The target is a DUF2470 domain-containing protein from Actinomycetota, and the sequence used here may be just one domain of it. Its binding site is mostly helical, mixing hydrophobic side chains with charged and polar ones, and is bordered by loops and a short stretch of strand.

Target sequence: MSNPFAPEVIEAITHHMNTDHIADTLVICQGAGGRPDAEDARMTGFDATGADFAVTAAGVESAVRIAWARPLSERAEVRPEIVRLYKSSVGE

Starting nanobody: QVQLQESGGGLVQAGGSLRLSCAASGNTFDIYNMGWYRQAPGKEREFVAAITRRGRTNYADSVKGRFTISRDNAKNTVYLQMNSLKPEDTAVYYCASALDLYWGQGTQVTVSS

The two are predicted to dock like this:
Amino acid sequence: MSNPFAPEVIEAITHHMNTDHIADTLVICQGAGGRPDAEDARMTGFDATGADFAVTAAGVESAVRIAWARPLSERAEVRPEIVRLYKSSVGE
Amino acid sequence: QVQLQESGGGLVQAGGSLRLSCAASGNTFDIYNMGWYRQAPGKEREFVAAITRRGRTNYADSVKGRFTISRDNAKNTVYLQMNSLKPEDTAVYYCASALDLYWGQGTQVTVSS
């Protein structure tokens, strides 16, 4: 299936998460991502069904995928889903 | 909902110090990463400092060594200690929570030469 998001949209959002929200990305991966052992994390991309992350634990990098609650097709839908993942990761 | 309120801004001479406070009310403060941002007239908002829920700090290069962010989770408060202030630090300073989810109203800092 093709990704409904333009590459420049994926790059812009991924860059923003990895520059302005590094610590928040780690919280998401530790919680919703099922990696409470993660020491570092970055977003690597996303598509209609979820987001992809690289996490580091004990010097070893691995991929983590977190599904959106529902398929997305519009840029404006991505931030609410990232916020939902964060809130679920901190127990809200 | 979390409500954030900054305080401690004011007019100060270059080389002086100010301590900003950001009081949080509402939901539990200690679960959020927190940060300080600033916006000078006619410029875009810029990152100043951040502190994770567990206390790890990060600073913009322009303030490293001069500013210190800290948090007191028992008081639901984040602080920004600003030392060696320069006219270039003049801005409205905002407190914000993780992912810019909640913002304060801002507090003015004016540094005169």

Every structure and binding effect described here comes from computation, not measurement. Residues are numbered sequentially along each chain, not by an antibody scheme.

At the start, the nanobody's CDR3 places L99 among target M17, H21, D24, I82, V83 and Y86, with A98 against target Y86 and L101 against target V83 and K87. In CDR1, I31 meets target V90, Y32 reaches target Y86 and E92, and N33 hydrogen-bonds to target D24 and the A23 backbone. In CDR2, R53 rests on target V27. All mutations are in the nanobody.

## Mutant 1: L99->Y/L101->M

When L99->Y/L101->M is applied, contact with the target should weaken. Both CDR3 leucines lie against hydrophobic target residues, and the L99 backbone also hydrogen-bonds to target D24 and R79. The mutant has no reliable docked position. Tyrosine may be too bulky, but the two mutations cannot be judged separately.

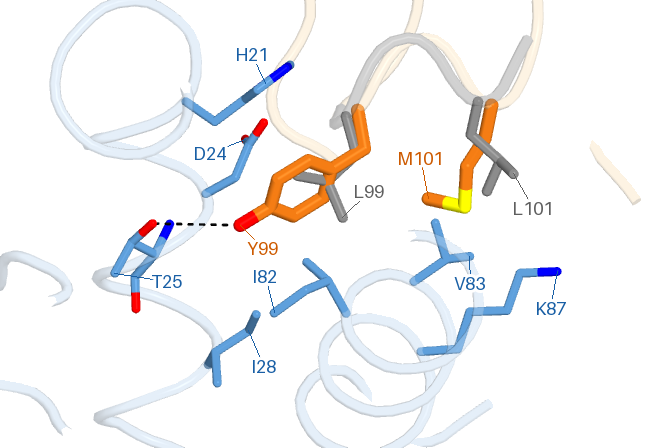
L99->Y/L101->M near target H21, D24, V83 and K87, with old side chains gray, new ones orange and target residues blue. Dashes in these pictures mark polar contacts in a single prediction; the discussion ignores those that don't recur across predictions.

## Mutant 2: L99->R

One would expect the L99->R variant, compared with the running best, to bind more weakly. No trustworthy binding mode emerges. Although target D24 is nearby, a long, charged side chain probably suits target M17, I82 and V83 poorly.

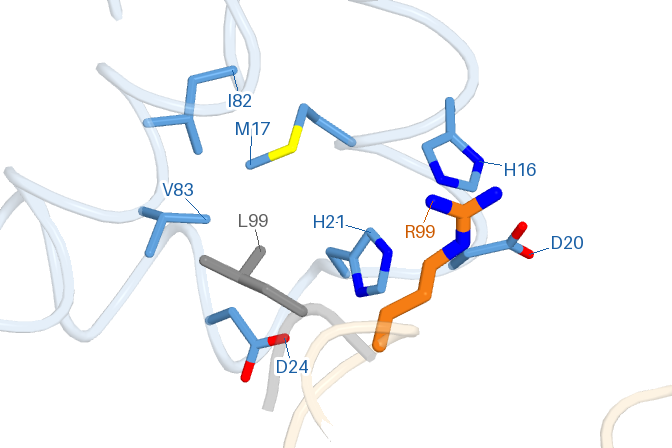
L99->R laid onto the earlier design's pose, with target M17, H21, D24 and I82.

## Mutant 3: L99->I/D100->W

Predicted affinity following L99->I/D100->W turns out lower. D100, in CDR3, only grazes target H21 and R79, so this pairs a large ring at the margin with a reshaped side chain at the center. The complex becomes uncertain, and either mutation could be responsible.

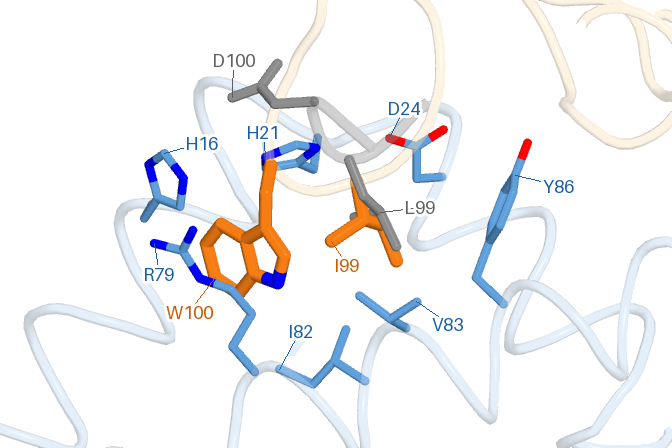
L99->I/D100->W with target H21, R79, I82 and Y86.

## Mutant 4: Y32->I/L101->T

With Y32->I/L101->T, the modelled interaction weakens, and the nanobody cannot be placed with confidence. Isoleucine lacks the ring that lies against target Y86 and the hydroxyl to bond with target E92. Threonine offers less hydrophobic surface to target V83. Their separate costs are unknown.

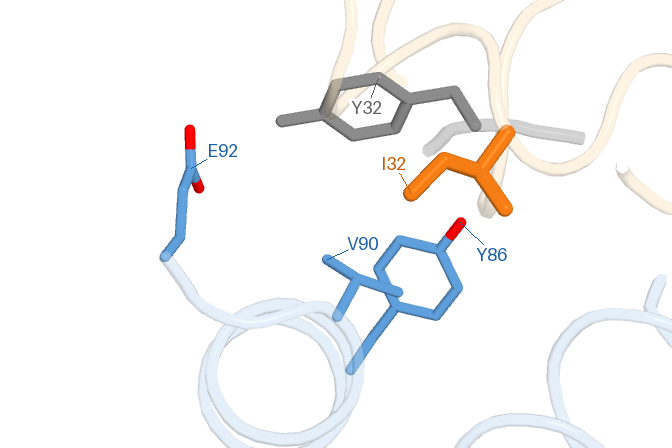
Y32->I with target Y86, V90 and E92.

## Mutant 5: R53->S

One would expect R53->S to bind far more tightly than the running best. Serine gives up arginine's contact with target V27 and forms no lasting one of its own. The gains come elsewhere: N33 settles against target Y86, and framework Y37 meets target D20 and hydrogen-bonds to its backbone. Removing a bulky side chain plausibly lets the nanobody seat better. This mutant becomes the running best.

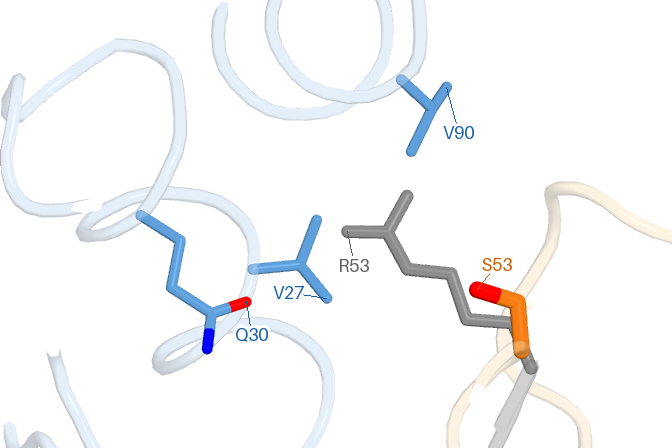
R53->S with target V27, Q30 and V90.

## Mutant 6: Y32->H

Computed affinity following Y32->H is much lower, with no dependable docking. Tyrosine lies against target Y86 and E92 and hydrogen-bonds to the latter. Histidine keeps a ring but is shorter and more polar, so it probably cannot fill both roles.

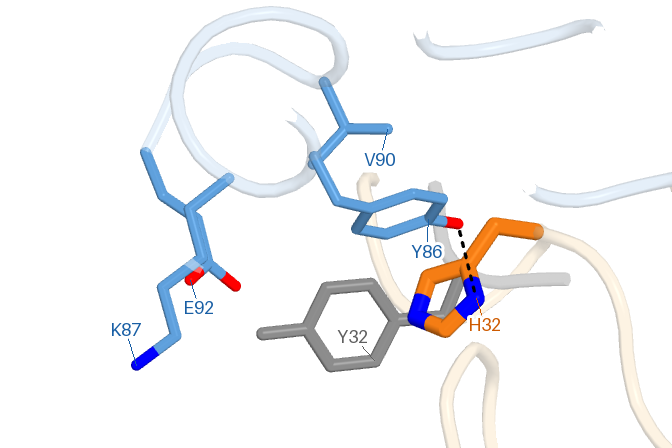
Y32->H with target Y86, K87, V90 and E92.

## Mutant 7: L99->A

When L99->A is applied, binding should weaken sharply. Alanine could in principle keep the backbone hydrogen bonds to target D24 and R79, yet no convincing complex forms. This suggests that the leucine side chain must fill its pocket.

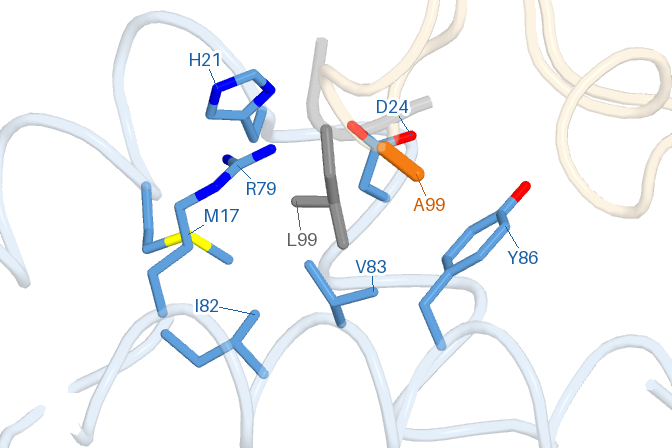
L99->A laid onto the earlier design's pose, with target M17, I82, V83 and Y86.

## Mutant 8: L99->I

The L99->I variant is expected to bind far more weakly than the running best, and its placement is unreliable. Isoleucine matches leucine in size and hydrophobicity but branches closer to the backbone. The pocket around target M17, I82 and V83 therefore appears to select for shape too.

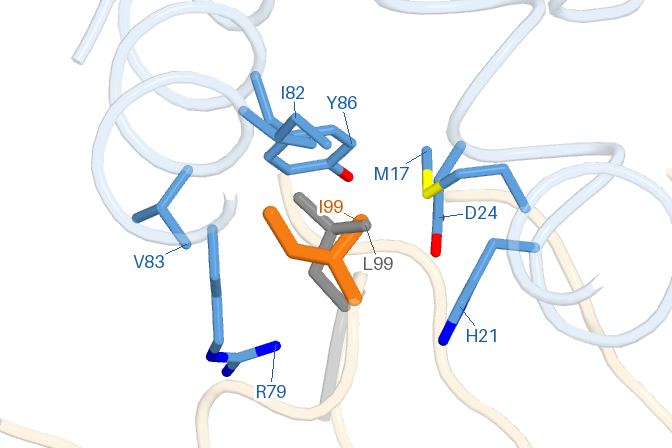
L99->I with target M17, H21, I82 and V83.

## Mutant 9: R56->Y

Predicted affinity following R56->Y turns out much higher. In CDR2, arginine forms a salt bridge with target D40 and a hydrogen bond to the target E39 backbone. Tyrosine trades these for packing against target L26 and E39. Meanwhile T52 gains contact with target V27, R54 bonds to target Q30, and N33 bonds to target Y86. Covering hydrophobic surface seems to outweigh an ion pair here, and the mutation is kept.

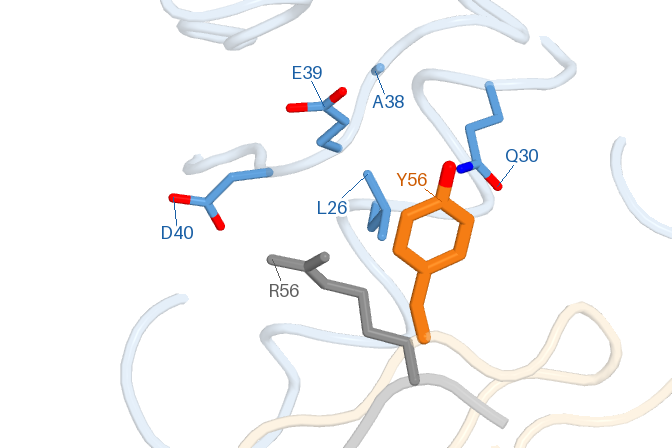
R56->Y with target L26, E39 and D40.

## Mutant 10: Y56->N

When Y56->N is applied, the hold on the target should loosen greatly. The small, polar asparagine keeps neither of tyrosine's contacts with target L26 and E39. T52 also leaves target V27, and R54 loses its bond to target Q30, suggesting that the ring steadies its CDR2 neighbors.

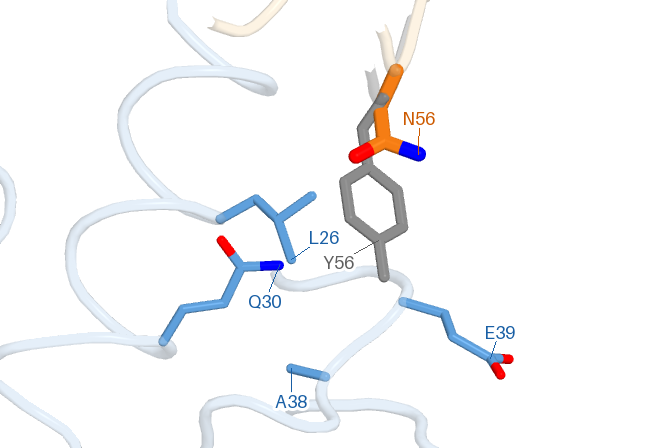
Y56->N with target L26, Q30 and E39.

## Mutant 11: F29->W/N58->Y

One would expect F29->W/N58->Y to bind more tightly than the running best. In CDR2, N58 meets only target I22, whereas tyrosine spreads over target I22, A23 and L26 and hydrogen-bonds to target D40. T52 loses a contact with target A23. Position 29, in CDR1, has no stable target contact before or after. The contacts point to Y58, but no mutant isolates its gain, and both mutations carry forward.

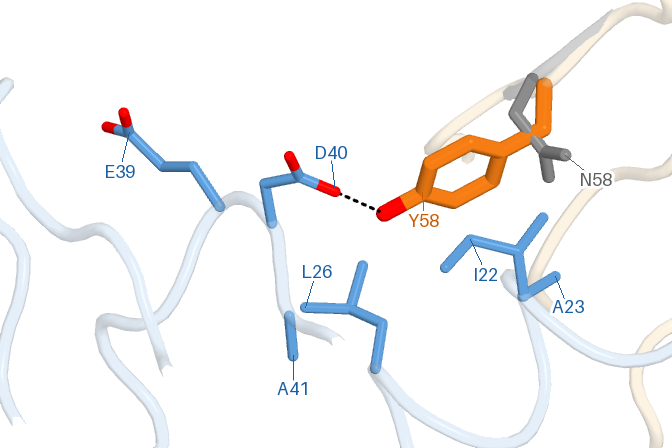
N58->Y with target I22, A23, L26 and D40.

## Mutant 12: I31->L/Y58->R

Modelled affinity following I31->L/Y58->R is far lower. Leucine retains the contact with target V90, but arginine only brushes target T19 and I22 and does not pair with target D40. N33, framework F47 and T52 lose their packing against target A23, D20 and V27, respectively. Loss of the ring is the likelier cause, though I31->L may contribute.

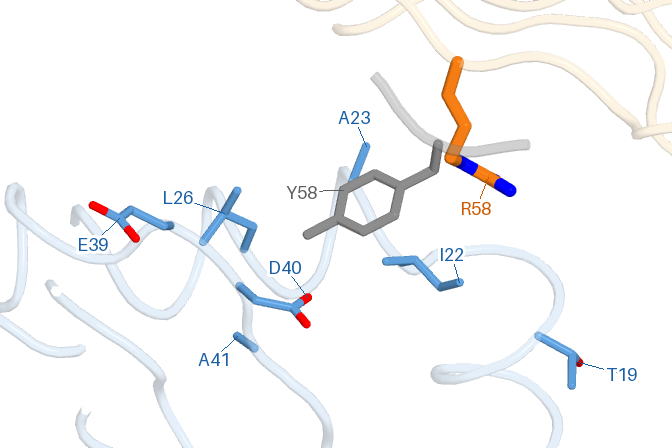
Y58->R with target T19, I22, L26 and D40.

## Mutant 13: L99->P

With L99->P, binding should become much weaker, and no credible complex is found. Proline lacks both leucine's reach and a backbone NH, so it probably disrupts the pocket packing and the hydrogen bond to target D24 together.

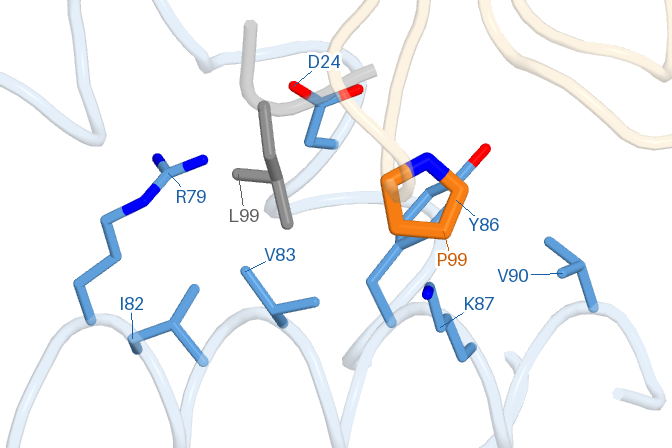
L99->P laid onto the earlier design's pose, with target D24, R79, V83 and Y86.

## Mutant 14: L99->R

One would expect L99->R, now made in the current running best, to bind far more weakly. Docking is again uncertain. The added CDR2 contacts apparently cannot compensate for a charge in leucine's largely hydrophobic pocket.

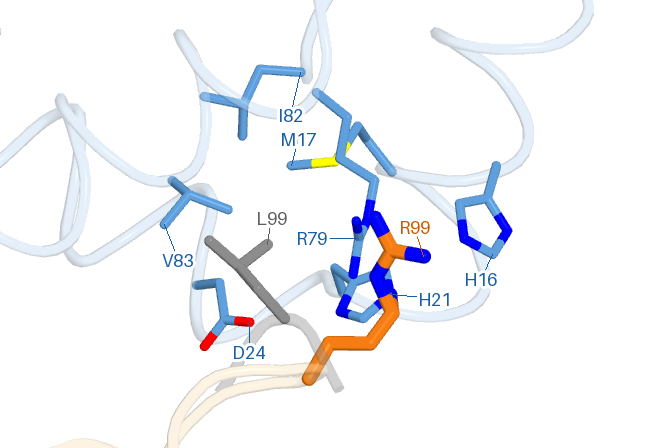
L99->R with target M17, H21, D24 and V83.

## Mutant 15: L101->P

Predicted affinity following L101->P falls steeply. By now L101 only skims target R79, V83 and K87, so losing those contacts seems too little to explain the drop. However, L99 also loses its backbone bond to target D24, suggesting that proline distorts CDR3.

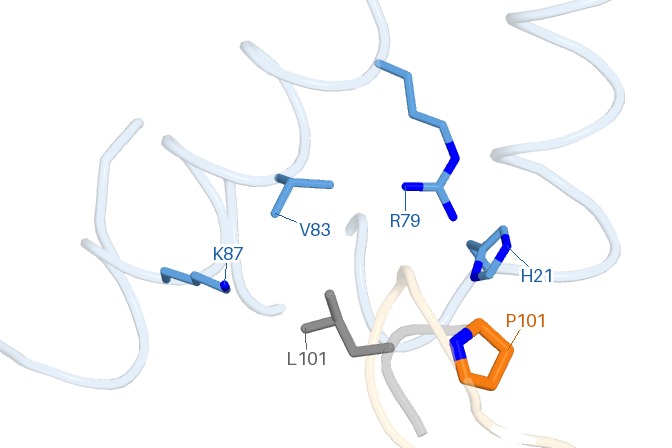
L101->P with target R79, V83 and K87.

## Mutant 16: T28->Y

When T28->Y is applied, binding should stay about the same. Threonine and tyrosine alike make only glancing contact with target E92, so the ring seems to find little to cover at this edge of CDR1. The running best keeps T28.

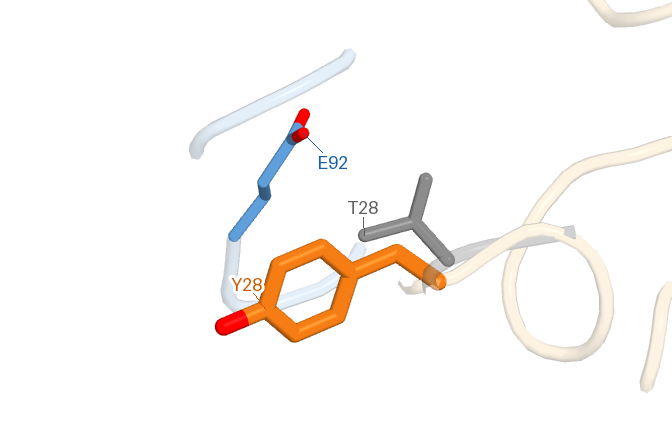
T28->Y with target E92.

## Mutant 17: T52->S

The T52->S variant is expected to bind much more weakly than the running best. Removing a methyl group ends the contact with target V27. R54 also loses its bonds to target Q30 and the P36 backbone, and Y56 lifts off target L26. That methyl may help position much of CDR2.

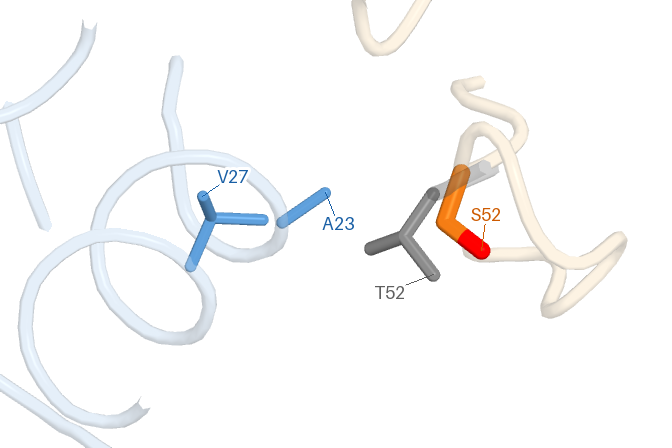
T52->S with target A23 and V27.

## Mutant 18: N33->M

Computed affinity following N33->M turns out far lower. Methionine still touches target A23 and Y86, but asparagine's hydrogen bonds to target A23, D24 and Y86 disappear. I31 loses target V90, and Y32 loses its packing on target Y86 and its bond to target E92. New contacts from W29 to target V90 and D100 to target H21 apparently do not compensate.

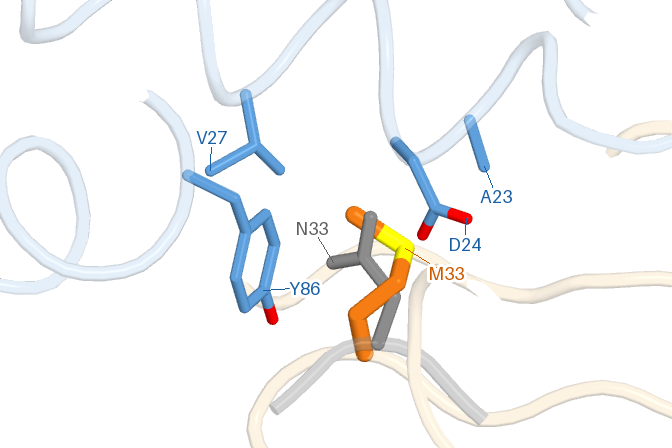
N33->M with target A23, D24 and Y86.

## Mutant 19: N33->F/Y56->W

When N33->F/Y56->W is applied, binding should weaken greatly, and the docked position becomes doubtful. Phenylalanine cannot supply asparagine's side-chain hydrogen bonds, and tryptophan may fit target L26 and E39 differently from tyrosine. The methionine result makes position 33 a suspect, but tryptophan at 56 is untested alone.

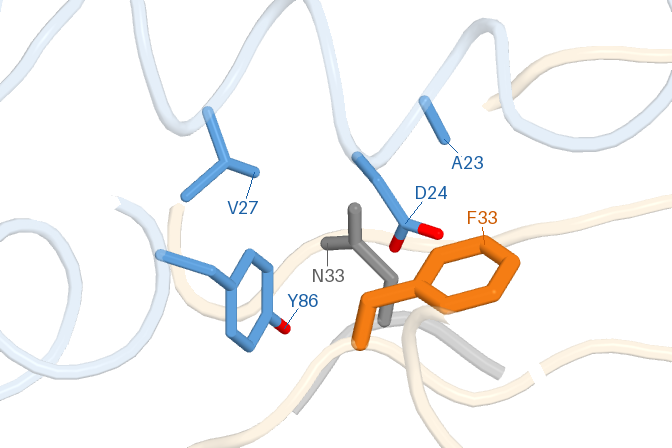
N33->F with target A23, D24, V27 and Y86.

## The resulting design

The best design is mutant 11, carrying F29->W/R53->S/R56->Y/N58->Y. It is predicted to bind far better than the starting nanobody, with a confidently modelled interface.

Final sequence: QVQLQESGGGLVQAGGSLRLSCAASGNTWDIYNMGWYRQAPGKEREFVAAITSRGYTYYADSVKGRFTISRDNAKNTVYLQMNSLKPEDTAVYYCASALDLYWGQGTQVTVSS

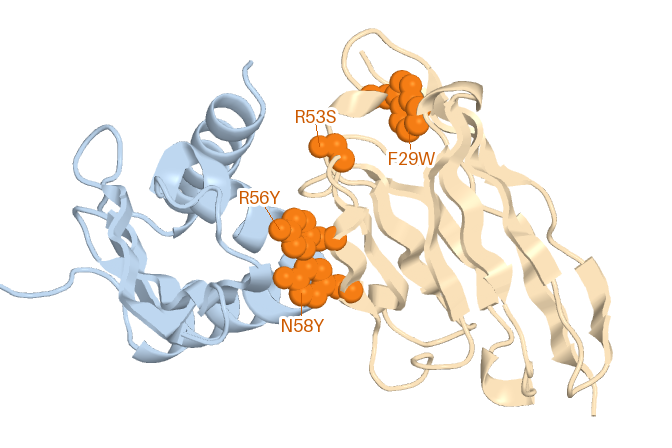
The final complex, with the target pale blue, the nanobody pale orange and side chains that differ from the start as orange spheres.

## What this target wants

The predictions favor leucine at nanobody position 99, in the pocket lined by target M17, H21, I82, V83 and Y86, with its backbone free to bond to target D24 and R79. Alanine, isoleucine, arginine and proline each fare worse there, and proline is also disfavored at 101.

In CDR1, they favor a small hydrogen-bonding side chain at 33, where asparagine engages target A23 and D24, and tyrosine at 32 to span target Y86 and E92. Methionine at 33 and histidine at 32 are best avoided, while position 28 tolerates a ring without benefit.

In CDR2, they favor tyrosines at 56 and 58 over the patch around target I22, A23 and L26, with Y58 also bonding to target D40. Arginine looks less suitable at both, despite the nearby acids, although the evidence at 58 comes from double mutants. Position 52 appears to need threonine's methyl against target V27, and 53 does better with a small serine than with arginine. That arrangement accompanies supporting contacts from R54 to target Q30 and P36, and from framework Y37 and F47 to target D20.